Shaping a minibinder against an actinomycete DNA-binding protein

The target is a DNA-binding protein from Actinomycetes, or possibly one domain of it. The site is a mostly helical surface with neighbouring loops, and the binder is a helical miniprotein of 86 residues.

Target sequence: MTLEELLALPPTVNVTTAARALGIGVHKAYSLIKTGSFPVQTLTLGSTVKIPTAALWRVLGVTPPAQ

Starting binder: SLRKEVKEILKRLSLKEKREILRKSSEIFEEDDDEQKIAAEELAKEMYKNPILKEAFELIKNNSSKDVFDIILDIGLIIEELVEEQ

Here is the predicted structure of the unmutated complex.
């Protein structure tokens, strides 16, 4: 995932997109989420998992775009 | 251990078979909620056509209380690791 793609993400992303941003496999990302070891804040709504893009940027050390 | 036994079974898959299963199981994670469970059940039917995948699936099913989605996740995780190790 390029920096441009990362900065253009919607306000929340699914686990597949978050895994791509972190450079890990999606099965690994899901396994970490299930064990409570995922390095980024998650929003769990039943079996649906979403990741706030701002939290993803924070872990990656990315400065969000100004206005 | 159960995980090690499952891993030894899955080592018997060809690299092509491993990559195909990873592609199909990754598509499940692009679905939401109930669609994920439906897609997982459809993939399980496909996996049962391969004797190696069937053996791995049944070993987890018979030795755990995991549902279909969680079994596929476990298998996918092990295959993902196997592909990365070569």
């Amino acid at each position: 995932m390029t920096l441009e793609e990362l900065l253009a993400l919607p306000p929340t992303v699914n686990v597949t997109t978050a895994a791509r941003a972190l450079g890990i496999g999606v099965h690994k990302a899901y396994s970490l989420i299930k064990t409570g070891s995922f390095p980024v804040q998650t929003l769990t709504l039943g079996s649906t998992v979403k990741i706030p893009t701002a939290a993803l940027w924070r872990v990656l050390g990315v400065t969000p775009p100004a206005q | 251990s159960l995980r090690k036994e499952v891993k030894e079974i899955l080592k018997r898959l060809s690299l092509k078979e491993k990559r195909e299963i990873l592609r199909k199981s990754s598509e499940i994670f692009e679905e939401d909620d109930d669609e994920q469970k439906i897609a997982a059940e459809e993939l399980a039917k496909e996996m049962y056509k391969n004797p190696i995948l069937k053996e791995a699936f049944e070993l987890i099913k018979n030795n755990s209380s995991k549902d279909v989605f969680d079994i596929i996740l476990d298998i996918g995780l092990i295959i993902e690791e196997l592909v990365e190790e070569q």

Initially, binder residues Phe29, Leu73 and Leu77 surround target His27, while the binder's Ser25 and Glu80 hydrogen-bond to it. All structures and binding effects here are computed rather than measured. Each variant makes replacements in the working design, the best binder so far, and is compared with it.

Q: Is binding preserved with tyrosine in place of Phe29 and serine in place of Glu80?

A: No, predicted binding is reduced. Phe29 rests against target Val26, His27 and Tyr30, and Glu80 hydrogen-bonds to the target backbone from Val26 to Lys28. Serine may be too short for that, but the variant has no reliable modelled position.

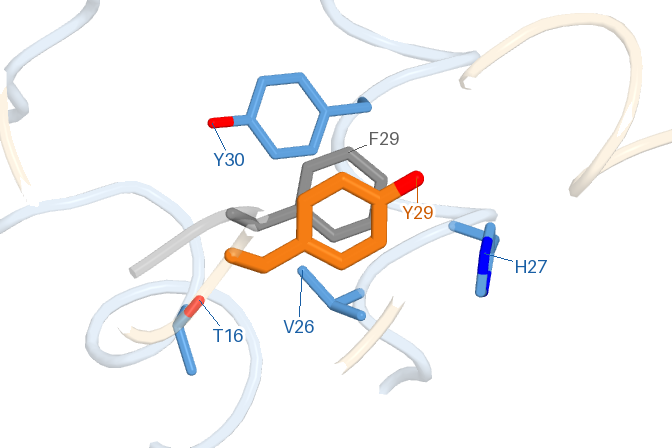
Tyrosine in place of Phe29 near target Val26, His27 and Tyr30, with the old side chain gray, the new orange and target residues blue. Dashes in these pictures mark polar contacts in a single prediction; the description keeps to bonds found in a majority of the models.

Q: With threonine in place of Leu77 and serine in place of Glu80, does the binder hold on as well?

A: No, it is predicted to hold on less well. Leu77 originally touches target His27 and Lys28, and the new contacts are uncertain. Losing Glu80 is again a suspect, though it is not tested alone.

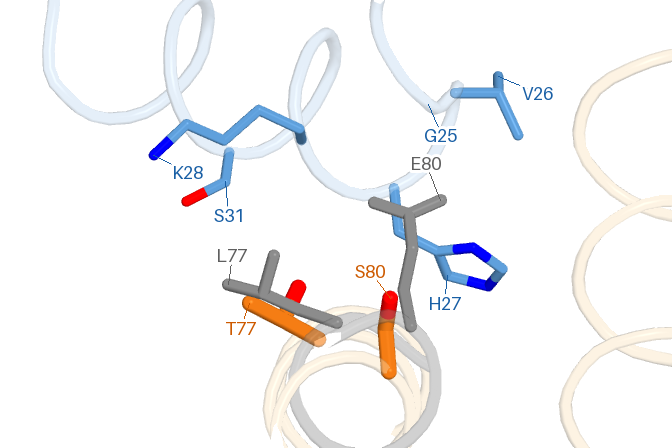
Threonine in place of Leu77 and serine in place of Glu80, near target His27 and Lys28.

Q: Could you tell me whether tryptophan in place of Phe29, asparagine in place of Asp70 and lysine in place of Glu80 improve affinity?

A: No, computed affinity drops sharply. No trustworthy arrangement emerges, but asparagine lacks the charge for Asp70's salt bridge to target Lys34, and lysine cannot accept hydrogen bonds as Glu80 can.

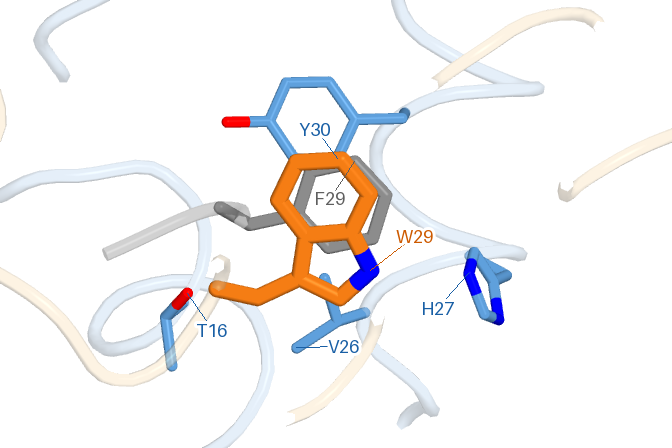
Tryptophan in place of Phe29, near target Val26, His27 and Tyr30.

Q: Are glutamines in place of Glu30 and Leu73 likely to harm binding?

A: No, they are predicted to be neutral, and the starting design stays. Position 30 still only grazes target Asn14 and Thr16. Gln73 keeps leucine's contact with target Tyr30 but not with His27 or Lys34, and binder Gln36 loses its hydrogen bond to that tyrosine. These losses appear tolerable.

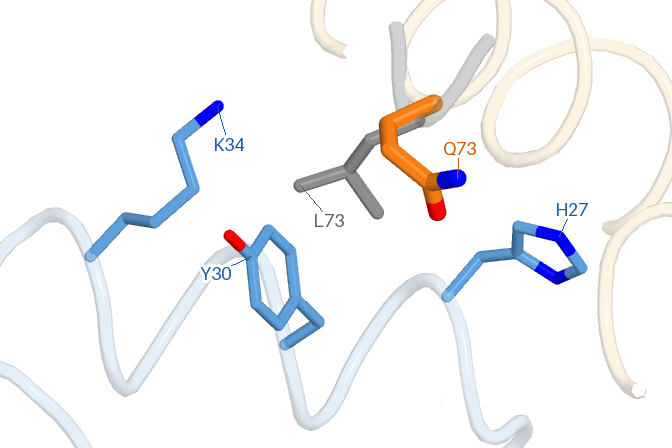
Glutamine in place of Leu73, near target His27, Tyr30 and Lys34.

Q: Is binding preserved with alanines in place of Val6 and Ser26, and isoleucine in place of Phe29?

A: Preserved and improved, in the prediction, so this becomes the working design. Ile29 meets the same target residues as phenylalanine, Ala26 only brushes the target, and Ala6 makes no lasting contact. Binder Glu30 now lies against target Asn14 and hydrogen-bonds to the Thr16 backbone, although binder Gln36 loses its hydrogen bond. Smaller side chains may let the second helix settle closer.

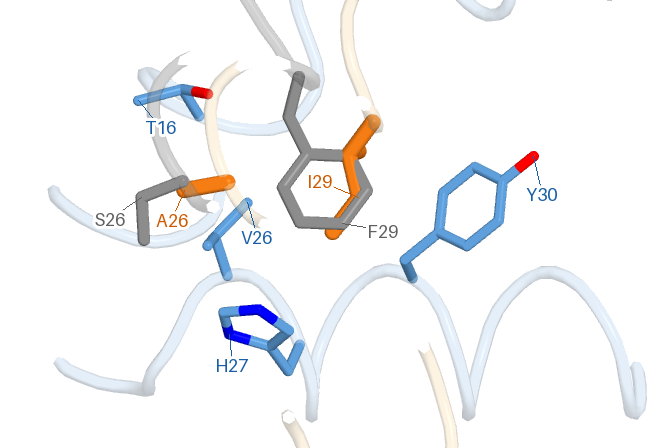
Isoleucine in place of Phe29 and alanine in place of Ser26, near target Val26, His27 and Tyr30.

Q: With serine in place of Leu22 and threonine in place of Ile29, does the binder hold on as well?

A: No, its modelled hold is far weaker. Both positions stop packing against target His27, and binder Glu30 releases target Asn14 and Thr16. New polar contacts, including hydrogen bonds from Thr29 to target Thr16 and salt bridges elsewhere, apparently cannot compensate.

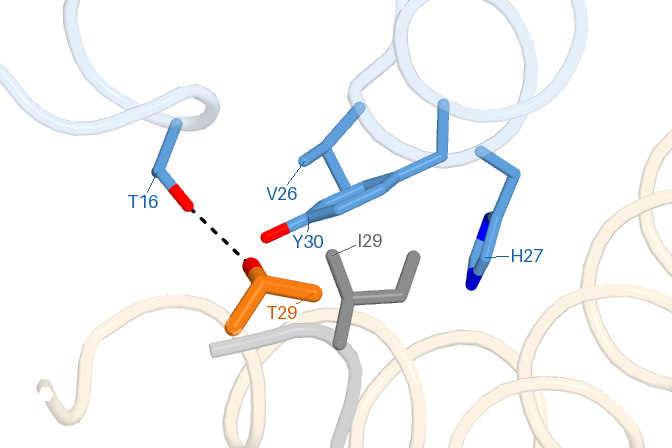
Threonine in place of Ile29, near target Thr16, Val26, His27 and Tyr30.

Q: Do lysine in place of Leu22, arginine in place of Gln36 and aspartate in place of Leu77 improve affinity?

A: No, predicted affinity drops. Asp77 gains a salt bridge to target Lys28, and Arg36, like glutamine, only skims target Tyr30. However, neither Lys22 nor Asp77 covers target His27 as the leucines do, which may outweigh the gain.

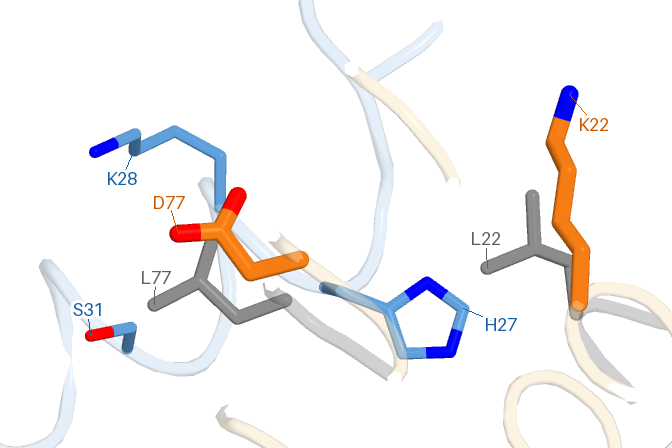
Aspartate in place of Leu77 and lysine in place of Leu22, near target His27 and Lys28.

Q: Are lysine in place of Gln36 and valine in place of Leu77 likely to harm binding?

A: No, they are predicted to help, and both are carried forward. Lys36, on the third helix, hydrogen-bonds to target Tyr30. Val77 gives up target Lys28 but keeps a nonpolar surface against His27, and binder Leu73 gains contact with target Ser31. Either replacement could be responsible.

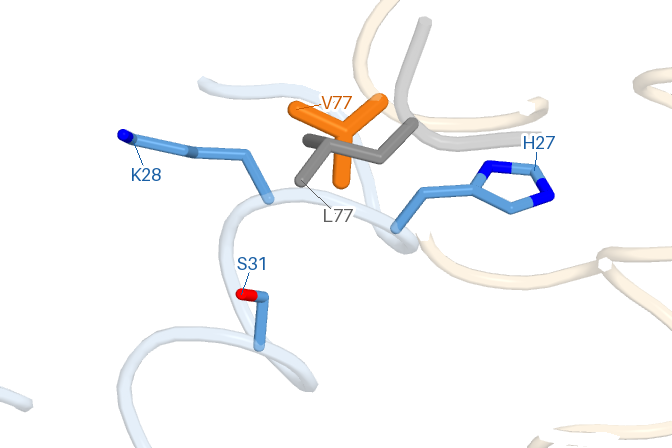
Valine in place of Leu77, near target His27, Lys28 and Ser31.

Q: Is binding preserved with alanine in place of Asp32 and tyrosine in place of Glu80?

A: No, computed binding is greatly reduced. Ala32 loses only a faint contact with target Ser47. Tyr80 leans on target His27, Lys28 and Ser31 but makes none of glutamate's hydrogen bonds, and the binder shifts, suggesting that those bonds anchor it.

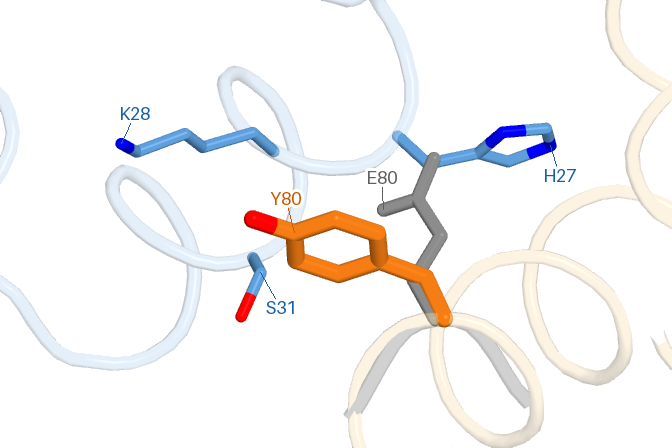
Tyrosine in place of Glu80 near target His27, Lys28 and Ser31, with the old binder overlaid on the new pose.

Q: With threonine in place of Ser25, serine in place of Asp70 and alanine in place of Glu84, does the binder hold on as well?

A: No, it is expected to hold on far less well. Thr25 keeps the hydrogen bond to target His27 but loses the snug fit against it. The salt bridge from position 70 to target Lys34 disappears, as does the light touch of position 84 on target Gly25. Each loss may contribute.

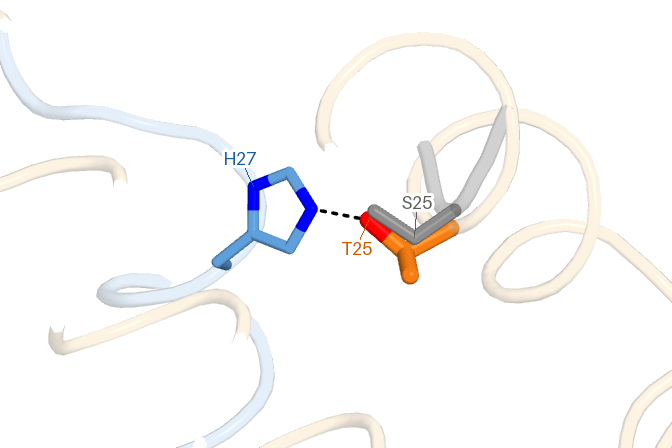
Threonine in place of Ser25, beside target His27.

Q: Could you tell me whether lysine in place of Glu27, serine in place of Ala40 and asparagine in place of Ser65 improve affinity?

A: Yes, predicted affinity improves, and all three join the working design. None of these positions consistently touches the target before or after, so contacts do not explain the gain.

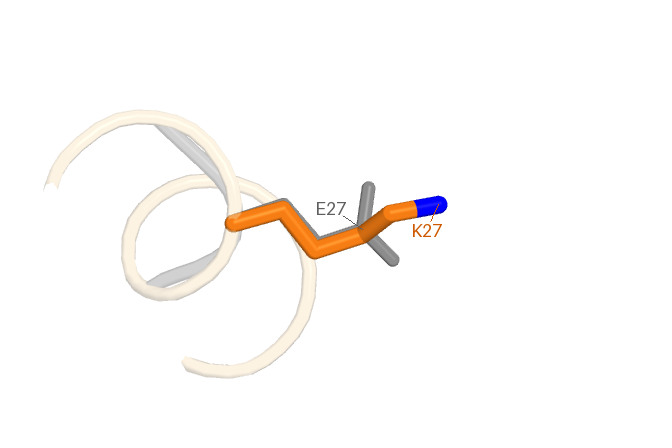
Lysine in place of Glu27, with no target residue close enough to draw.

Q: Are leucine in place of Lys36, tyrosine in place of Phe69 and methionine in place of Leu73 likely to harm binding?

A: Yes, the predicted harm is large. Leu36 cannot make lysine's hydrogen bond to target Tyr30 and loses contact. Positions 69 and 73 still press against that tyrosine, though Met73 loses target Ser31. Removing Lys36 is a plausible cause, but the replacements cannot be separated.

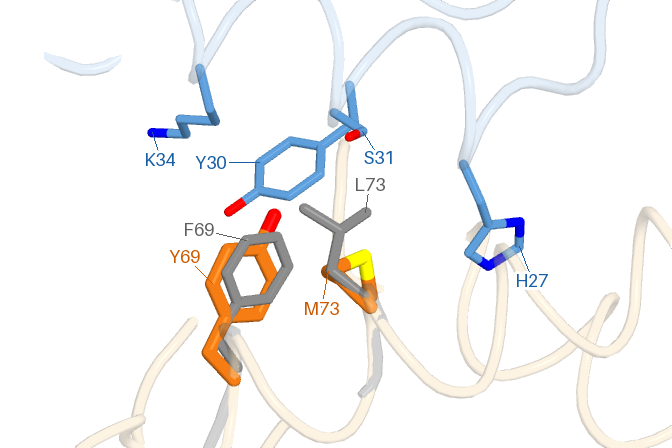
Methionine in place of Leu73 and tyrosine in place of Phe69, near target His27, Tyr30 and Ser31.

Q: Is binding preserved with leucine in place of Glu31, phenylalanine in place of Asp34 and threonine in place of Ser64?

A: Yes, modelled binding is essentially preserved. Neither the old nor the new side chains engage the target steadily, and the working design is unchanged.

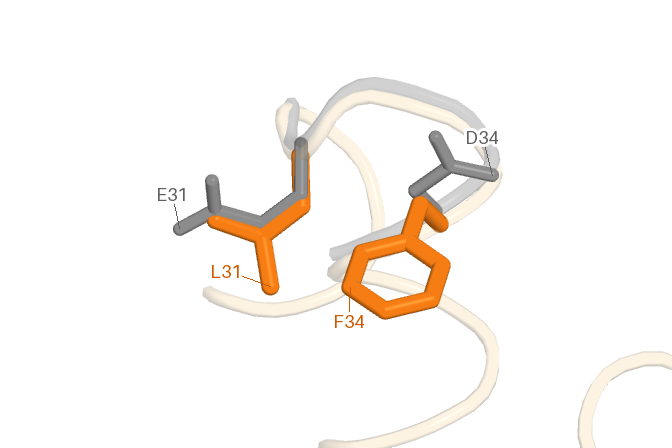
Leucine in place of Glu31 and phenylalanine in place of Asp34, with no target residue nearby.

Q: With prolines in place of Ser25 and Glu30, and glutamate in place of Asp32, does the binder hold on as well?

A: No, its predicted hold is much weaker. Pro25 loses target His27, Pro30 loses the target stretch from Asn14 to Thr16, and position 32 still just brushes target Ser47. The binder shifts and sheds other contacts. Proline lacks a polar side chain and may also distort the second helix.

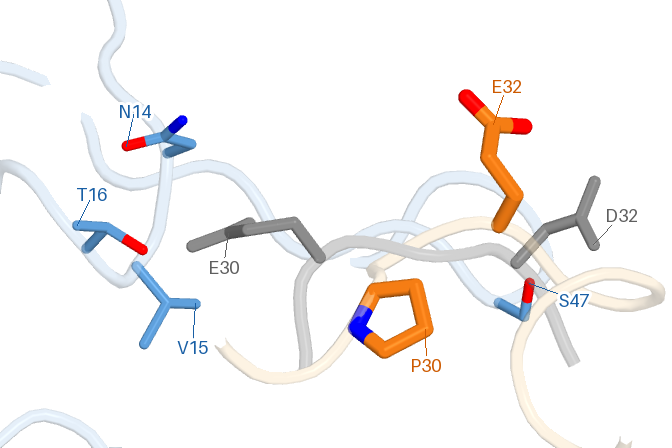
Proline in place of Glu30 and glutamate in place of Asp32, near target Asn14, Val15, Thr16 and Ser47.

Q: Do glutamate in place of Leu59 and serine in place of Asp67 improve affinity?

A: No, computed affinity is steady, and neither is kept. These positions, in the fourth helix and a loop, make no lasting target contact either way.

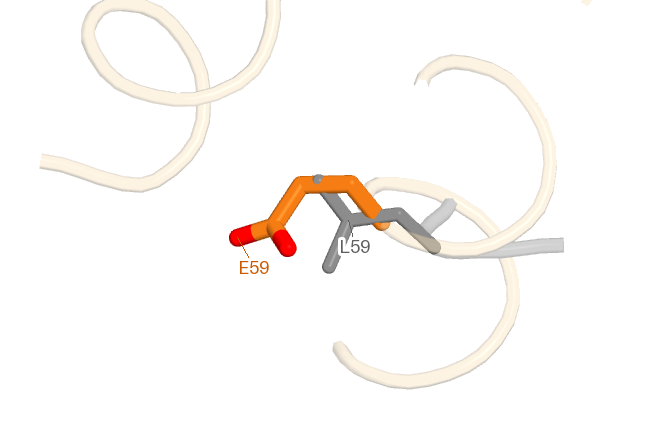
Glutamate in place of Leu59, with no target residue nearby.

Q: Are glutamate in place of Leu59 and threonine in place of Ser64 likely to harm binding?

A: No, the expected effect is neutral. Both positions remain outside the interface, and the working design stands.

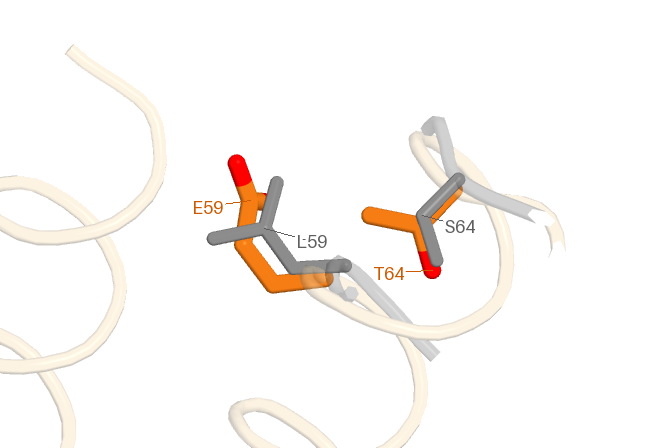
Glutamate in place of Leu59 and threonine in place of Ser64, with no target residue in view.

Q: Is binding preserved with alanine in place of Leu22 and asparagine in place of Ser25?

A: No, predicted binding falls steeply. Ala22 scarcely reaches target His27, which leucine rests against, and Asn25 touches the histidine without serine's hydrogen bond. Loosening the fit around this ring probably explains the drop.

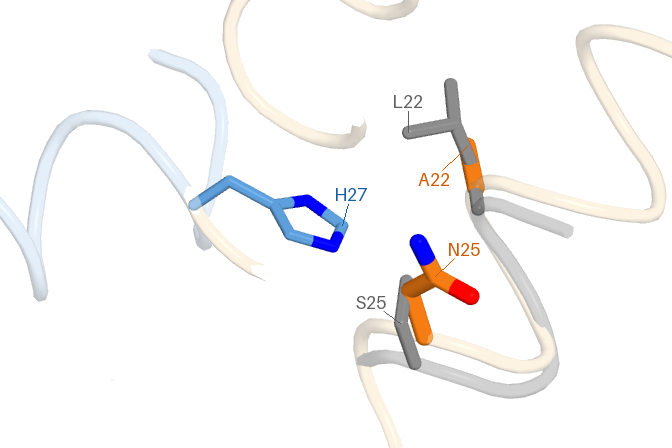
Asparagine in place of Ser25 and alanine in place of Leu22, beside target His27.

The best design overall carries Ala6, Ala26, Lys27, Ile29, Lys36, Ser40, Asn65 and Val77. It is predicted to be far better than the start, and its interface is modelled with confidence.

Final binder: SLRKEAKEILKRLSLKEKREILRKSAKIIEEDDDEKKIASEELAKEMYKNPILKEAFELIKNNSNKDVFDIILDIGVIIEELVEEQ

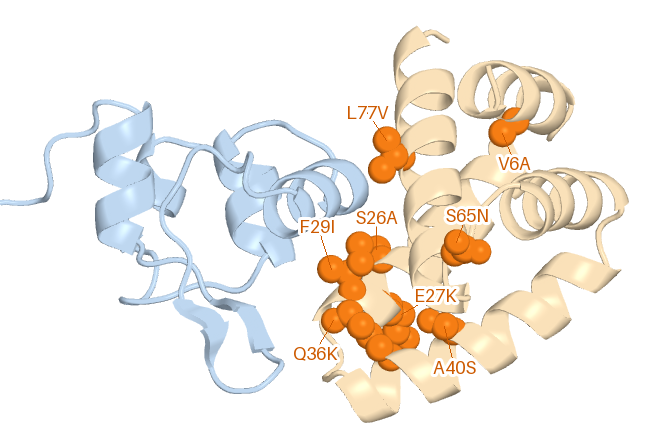
The final complex, with the target pale blue, the binder pale orange and side chains that differ from the start as orange spheres.

For this target, the predictions favor enclosing His27 with the binder's nonpolar Leu22, Ile29, Leu73 and Val77, while a small Ser25 hydrogen-bonds to it. They favor glutamates that reach exposed backbone: Glu80 at target Val26 to Lys28, and Glu30 at target Val15 and Thr16. Binder Lys36 offers target Tyr30 a hydrogen bond, binder Phe69 gives it an aromatic neighbour, and the binder's acidic Asp70 pairs with target Lys34.

Because the replacements come in groups, each position's role is an inference. Still, the predictions disfavor polar or tiny residues at binder position 22, polar ones at 29 and 77, larger ones at 25, prolines in the second helix, and giving up Lys36, Asp70 or Glu80.